# Minibinder design against a YqgE/AlgH family protein

The binder covered a surface of a YqgE/AlgH family protein made of a short, largely hydrophobic helical stretch near the C-terminus, the proline-rich tail after it, and two neighbouring loops. Structures and effects on binding were computed, not measured, with each design judged by how its predicted interface scored.

Target sequence: MNPEEATPDHSIDLHGQLLLADPTLRDGLFCRSVVLLAEHSATNGAFGLVLNQPTGHVVGDLLKDEVFLPLRKVPVHQGGPVAQEQLTFSAFWWNHEKGSLRWSIRISAEDAIAHSQRPGTLVRAFIGYSGWSPGQLENELRSHSWITTKPDPTLLGKTHDKALWADVLRALSPFHRILAEAPEDPQMN

Starting binder, 66 residues: MSEEEIREAVRKKVRKLFYKAKDEGYSLEDIIDALFYLYMRWLGYEEKYIEDGREFLEELKREAEQ

A model of the two together, with the target as the first chain:
């Protein structure tokens, strides 16, 4: 099968899907990344959060105000290269009736606290985010920079670190399991 | 790196992954499909690289069947 024959349709809405960096993607921040695509439209572009790049800090390390105390153990992740001076909260949960991942992004500390009290809801802090201008993600999809997949129910229970990319990729097919073992691009030595 | 050096580096990595995947029990069809994909992504989709990749993967198949 010729990979270049899979051309994305501009009318396709990919929000709620994961972008898995192609094994050959050389972009430093996005190398081996798993991105949740939270917004995607032909007119406004796309917005996403890298899930699998923990900073090693928790909210309590970075935000000392008393209002953040209930969130002090919430992990902080790099969400992407845009606005890396901004820390935001997001919440994620699985809707079993619809069989889909649900989320609230860029929520207040008060809303994050409320979400953290709901069983099965994951609250996370992000420094920065991933943004695409109109047409940009579609061009990257045409050049095979990303493998797309719908999240499954196990996503929120996994550890979101460097191993996530290979773990998600392996679940897709035997073809993808082999890709998950690909060495670094030979030209990047 | 010269074109030849890059091609040889790609071949070395593809060979290593081929035997690793074979040892892990993947079907030859899946191995060839995934490795051809990686070969083309690393070298490009020019006709000479397509032919080179197919020939190399056939060589690996023959080696594995001995």
């Amino acid at each position: 099968m010729n990979p270049e024959e899979a051309t994305p349709d501009h009318s396709i809405d990919l929000h709620g899907q994961l972008l898995l960096a192609d094994p050959t993607l050389r972009d430093g921040l996005f190398c081996r990344s798993v991105v949740l695509l939270a917004e995607h439209s032909a007119t406004n572009g796309a917005f996403g959060l890298v899930l699998n790049q923990p900073t090693g800090h928790v909210v309590g390390d970075l935000l000392k105000d008393e209002v953040f105390l209930p969130l002090r153990k919430v992990p902080v992740h790099q969400g992407g290269p845009v606005a890396q001076e901004q820390l935001t909260f997001s919440a994620f949960w699985w809707n079993h009736e619809k069989g889909s991942l649900r989320w609230s992004i860029r929520i207040s500390a008060e809303d994050a606290i409320a979400h953290s009290q709901r069983p099965g809801t994951l609250v996370r802090a992000f420094i920065g985010y991933s943004g695409w201008s109109p047409g940009q993600l579609e061009n990257e999809l045409r050049s095979h920079s990303w493998i797309t997949t719908k999240p499954d129910p196990t996503l929120l229970g996994k550890t979101h670190d460097k191993a996530l990319w290979a773990d998600v990729l392996r679940a897709l097919s035997p073809f993808h399991r082999i890709l998950a073992e690909a060495p670094e691009d030979p030209q990047m030595n | 790196m010269s074109e030849e050096e890059i091609r040889e580096a790609v071949r070395k990595k593809v060979r290593k992954l081929f035997y690793k995947a074979k040892d892990e029990g993947y079907s030859l069809e899946d191995i060839i499909d995934a490795l051809f994909y990686l070969y083309m992504r690393w070298l490009g989709y020019e006709e000479k690289y397509i032919e080179d990749g197919r020939e190399f993967l056939e060589e690996l198949k023959r080696e594995a069947e001995q």

The binder's first helix ran along the target from I178 to Q187. Its second helix lay against target F175, I178 and L179 and reached the loops carrying target D22, T24, S143 and H144. Each step edited the working design, the best so far, and was compared with it.

## 1. L17R and A34S

With L17R and A34S, the modelled interface deteriorated sharply, and no reliable pose emerged. In the first helix, L17 had rested on target I178 and E181; in the second, A34 had rested on target F175 and I178. Placing a charge and a hydroxyl beside this greasy patch probably spoiled the packing, though either edit could have been responsible. The starting binder remained the working design.

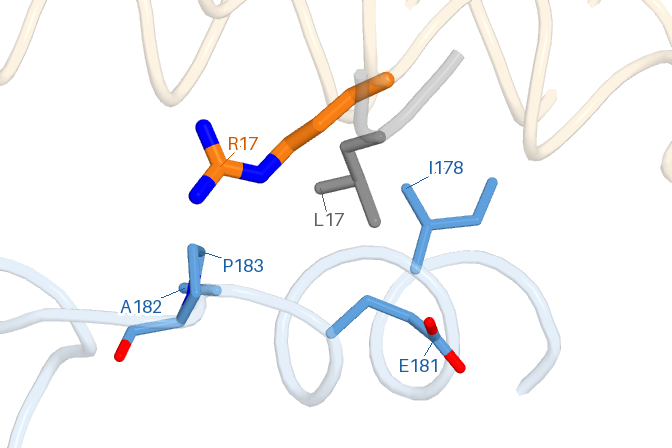
L17R near target I178, E181, A182 and P183, with the old side chain gray, the new one orange and target residues blue. Only one of the repeated predictions is pictured each time, with dashes for its possible hydrogen bonds; the text goes by what most predictions agree on, which may be fewer bonds.

## 2. I31V and R41Q

I31V and R41Q made predicted binding much weaker, and the binder could not be placed with confidence. I31 had touched target I178. R41 had formed a salt bridge with target D22 and hydrogen bonds to T24 and the backbone of S143 and H144. Glutamine is shorter and uncharged, so it may have been unable to sustain that network, while valine offered less surface for packing. Neither edit was kept.

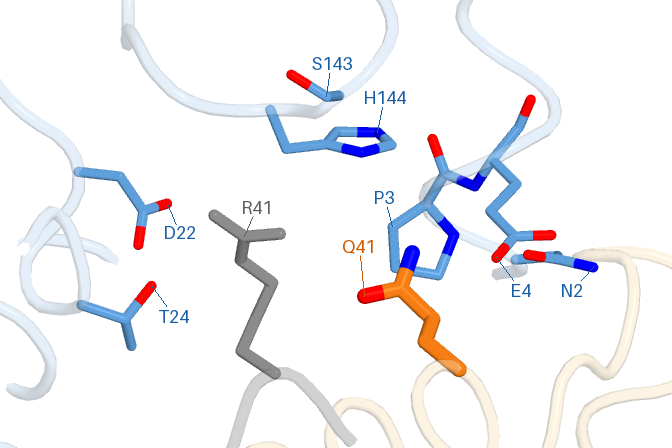
R41Q laid onto the earlier pose, with target D22, T24, S143 and H144 among the residues shown.

## 3. A34L, Y37W and R41Y

The variant with A34L, Y37W and R41Y was far inferior by the score and was dropped. It gave no dependable complex. Y37 had hydrogen-bonded to target D22 while lying against F175 and L179. The edits removed its hydroxyl, took the positive charge from binder position 41 and added bulk at 34, any of which could have dislodged the second helix.

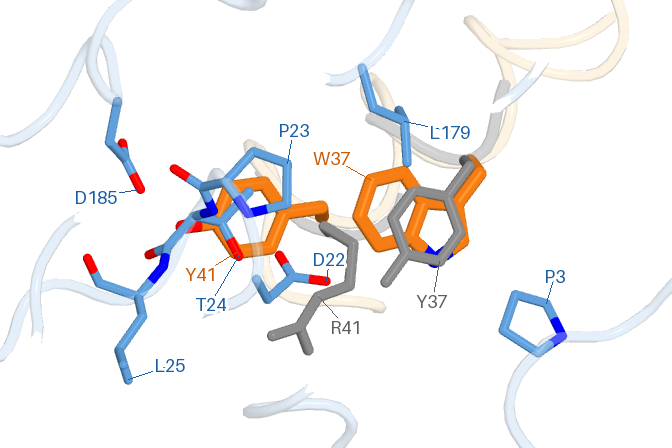
R41Y and Y37W laid onto the earlier pose, near target residues including D22, T24 and L179.

## 4. K16R, Y26E and R41K

After K16R, Y26E and R41K, the modelled interface improved greatly, and this became the working design. In the binder's loop, Y26 had lain against target P174, R177 and I178. Glutamate kept the I178 contact and formed a salt bridge with R177, a plausible source of the gain.

K41 still paired with target D22, touched T24 and hydrogen-bonded to the H144 backbone, while R16 only grazed target P183. The first helix also lost some packing on target I178, P186 and Q187 and gained some on E181 and A182. No edit's share could be separated out.

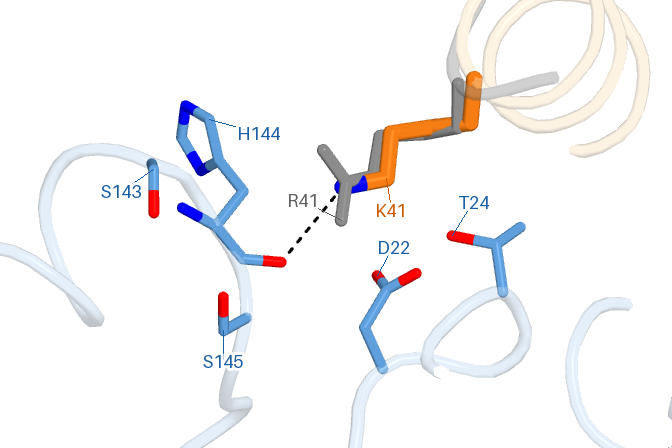
R41K beside target D22, T24, S143, H144 and S145.

## 5. A9I and A34L

A9I with A34L left predicted binding far weaker, without a trustworthy pose, and both were discarded. A9 had no persistent target contact by this stage, whereas A34 sat directly on target F175 and I178. Leucine at 34 was the likelier cause, since a larger side chain there could hold the helices apart.

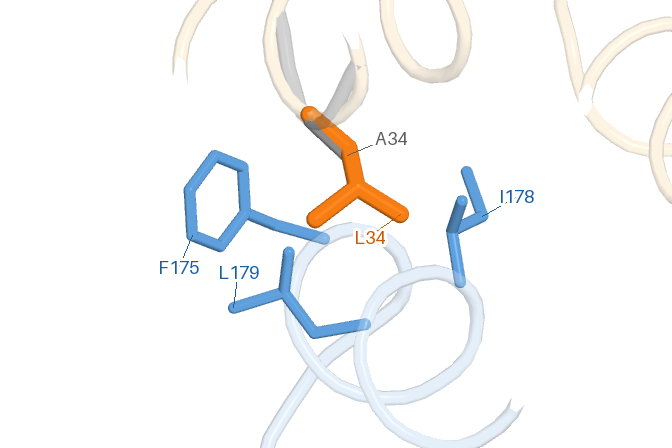
A34L laid onto the earlier pose, against target F175, I178 and L179.

## 6. A9N and E24M

A9N and E24M gave a design that was superior by the score, and both were carried forward. Binder position 9 made no stable contact before or after. E24 had none in the working design either, but had lain close to the like-charged target E181 at the start. Methionine packed against E181, and binder L17 regained target I178. Exchanging an acid for a neutral, flexible side chain may have suited this acidic spot.

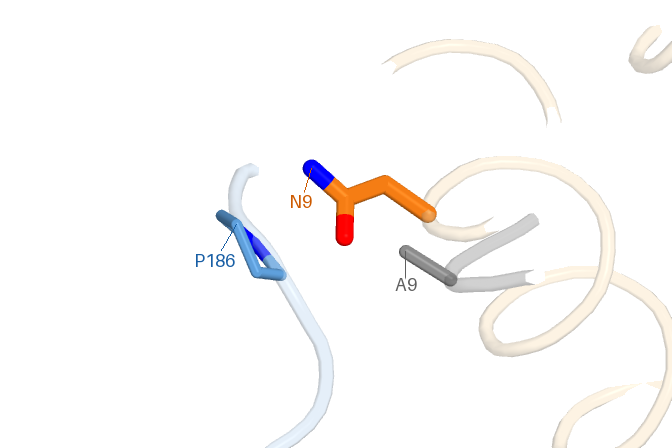
A9N near target P186.

## 7. I31W, A34F and K41R

I31W, A34F and K41R caused a steep deterioration of the modelled interface and were not adopted. No convincing pose was found. Arginine at 41 had fitted in the starting binder, so suspicion fell on the aromatic rings. They replaced smaller side chains that both touched target I178, where there was probably too little room.

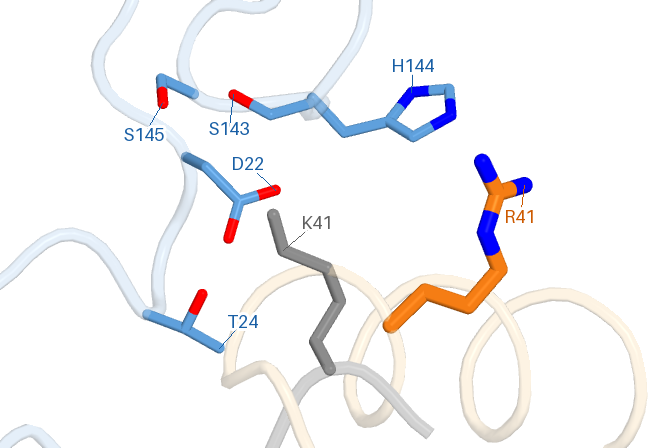
K41R laid onto the earlier pose, beside target D22, T24, S143, H144 and S145.

## 8. E26D and A34P

With E26D and A34P, predicted binding was weaker, and the working design stood. Aspartate preserved the salt bridge to target R177 and the contact with I178. Proline touched target F175, I178 and now L179, but binder D30 lost target P174. Proline lacks the backbone NH that a helix needs, so it may have distorted the second helix, although the shorter acid could also have contributed.

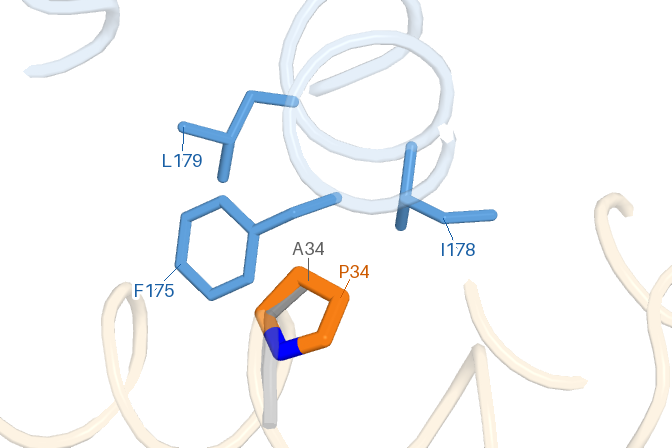
A34P against target F175, I178 and L179.

## 9. I6K, E8Q and L43M

I6K, E8Q and L43M left the score essentially unchanged and were not retained. None of these positions, two early in the first helix and one late in the second, held a lasting target contact before or after editing.

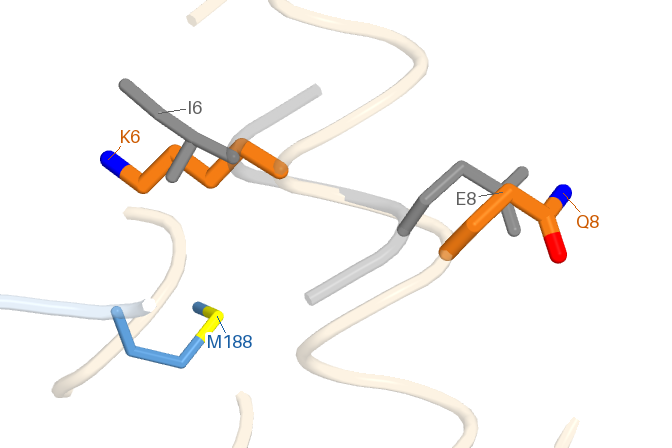
I6K and E8Q, with target M188.

## 10. L43M and G53F

Pairing L43M with G53F made no real difference to predicted binding, so the working design stayed. Neither residue engaged the target, even with a large ring at 53 in the third helix. Elsewhere, binder K13 and W42 picked up target E184 and D185 respectively, and binder I31 lost target I178.

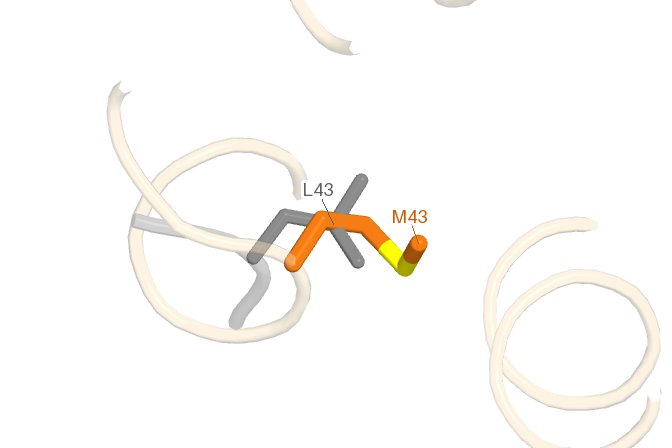
L43M, with no target residue close enough to be drawn.

## 11. K13E and L38F

The design with K13E and L38F was markedly inferior by the score and was set aside. L38 had nestled among target P23, L179 and A182. Phenylalanine touched A182 and P183 instead, suggesting that the ring did not fit the same recess.

At binder position 13, glutamate kept target P183 but lost P186, and brought negative charge toward an already acidic tail. Binder R16 gained a hydrogen bond to the target E181 backbone, but L17 and M24 lost their packing on target I178 and E181 respectively.

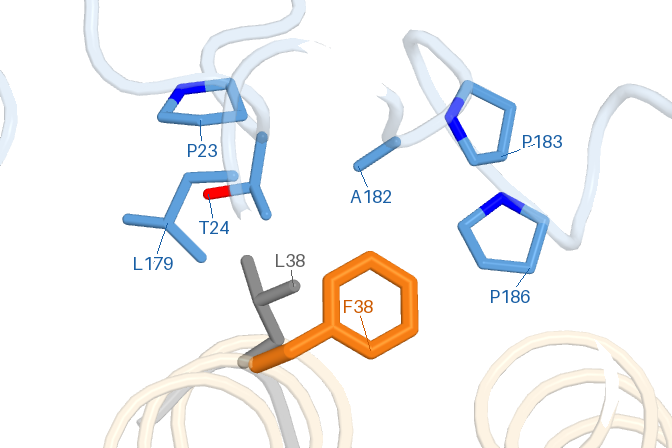
L38F among target P23, T24, L179, A182, P183 and P186.

## 12. K13A and M40L

K13A and M40L strengthened predicted binding, and both entered the working design. K13 had lain against target P183 and P186, while alanine touched only P186. Binder N9 and the backbone of I6 now hydrogen-bonded to target Q187, and binder W42 gained target A182. The smaller side chain may have let the tail settle against the first helix. Position 40, in the second helix, stayed clear of the target, though an indirect effect remained possible.

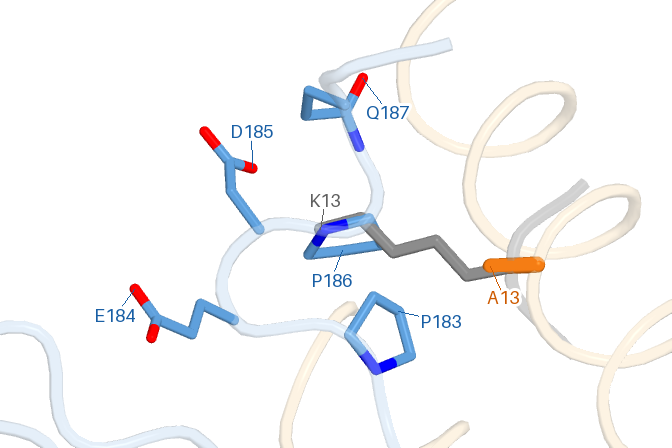
K13A beside the target tail from P183 to Q187.

## 13. D33L and Y37T

Under D33L and Y37T the modelled interface deteriorated, and the pair was rejected. Leucine touched target F175 just as aspartate had. Threonine also reached F175, but lost the tyrosine's hydrogen bond to target D22 and its packing on D22 and L179.

Binder K41 formed a salt bridge with D22, a pairing absent from the working design by then, but gave up the backbone of target S143 and H144. Binder E51 came near the like-charged D22. Losing the tyrosine's reach seemed the likelier cause.

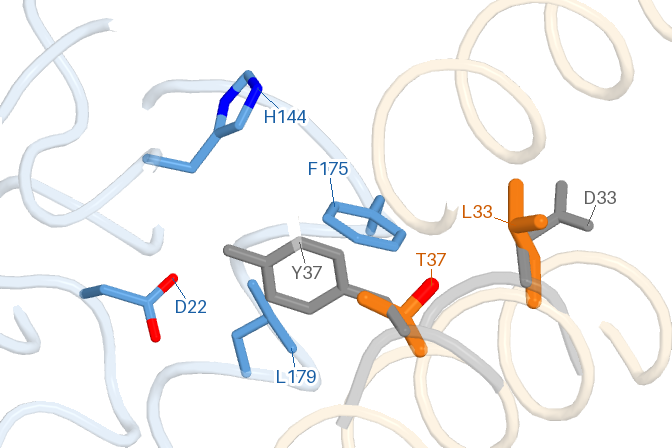
Y37T and D33L near target D22, H144, F175 and L179.

## 14. K22L and K41R

K22L and K41R produced a design about level by the score, and neither was taken up. Binder position 22, in the first helix, made no steady contact with either side chain. Arginine kept lysine's hydrogen bonds to the target S143 and H144 backbone, adding a salt bridge with target D22 and a hydrogen bond to T24. The extra contacts brought no evident gain, suggesting that either long, basic residue served.

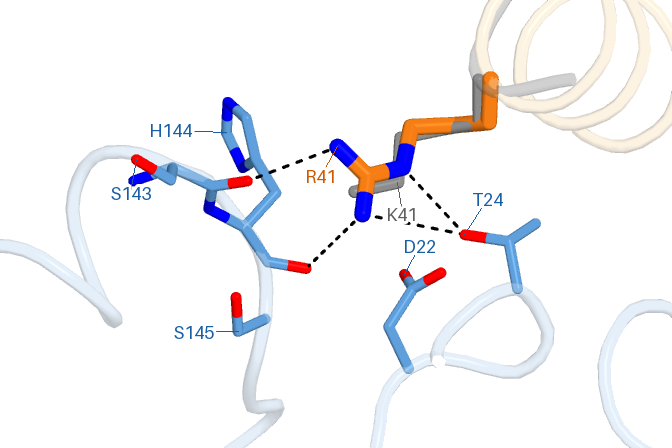
K41R beside target D22, T24, S143, H144 and S145.

## 15. R16H, I31V and A34V

R16H, I31V and A34V weakened predicted binding and were left behind. Histidine lost the arginine's faint contact with target N189, and V31 only brushed target I178. V34 added target L179 to its contacts, but valine is bulkier than alanine and less suited to a helix, so it may have shifted the fit. Binder I6 and N9 lost their hydrogen bonds to target Q187, while the W42 backbone gained one.

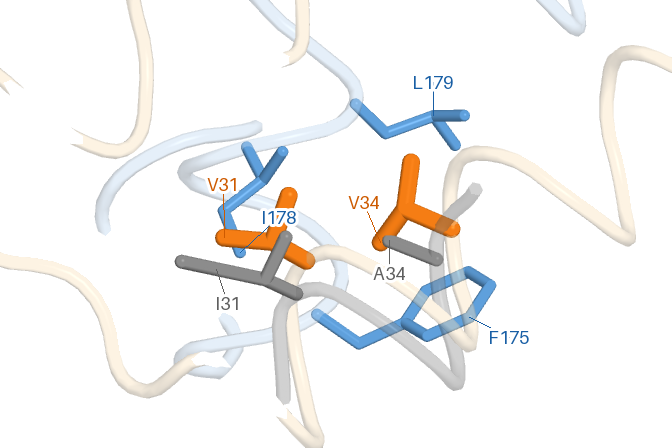
A34V and I31V against target F175, I178 and L179.

## 16. A13S and E26P

With A13S and E26P, the modelled interface held steady, and the working design was retained. Serine stayed on target P186 and hydrogen-bonded to its backbone. Proline gave up the salt bridge to target R177 but packed against P174, R177 and I178. Binder M24 gained target R177, and K20 lost its packing on target E181. The salt bridge therefore looked replaceable, at least alongside A13S.

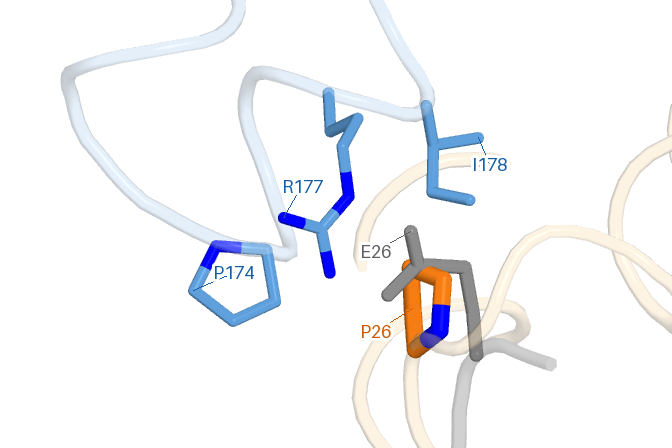
E26P near target P174, R177 and I178.

## What this target wants from a binder

The best design came from step 12 and carried A9N, K13A, K16R, E24M, Y26E, M40L and R41K. Its interface was predicted with confidence and was far superior to the starting one by the score.

Final binder: MSEEEIRENVRKAVRRLFYKAKDMGESLEDIIDALFYLYLKWLGYEEKYIEDGREFLEELKREAEQ

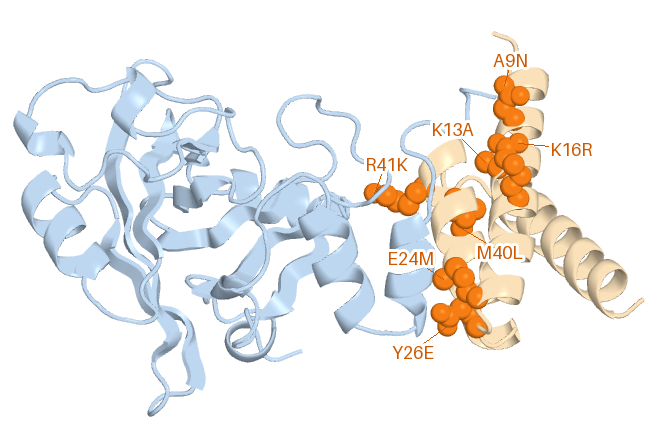
The whole final complex, with the target pale blue, the binder pale orange and side chains changed from the start as orange spheres.

The predictions favored a snug, nonpolar fit over target F175, I178, L179 and A182, supplied by binder L17, I31, A34 and L38. Alanine at 34 stood out, since every variant replacing it fared worse, although each carried other edits too.

At the target's loops, they favored binder Y37, which bridged target D22 and the hydrophobic patch, and lysine or arginine at 41, reaching the target S143 and H144 backbone. Along the tail, binder W42 covered target A182, P183 and P186. Alanine or serine suited binder position 13, with N9 nearby to hydrogen-bond to target Q187. Binder K20 and M24 met target E181, and glutamate or proline at 26 lay against target R177.

The models argued against extra bulk at binder positions 31, 34 and 38, polar side chains on the hydrophobic patch, a short residue at 37, a neutral one at 41, and acids facing the target's acidic tail.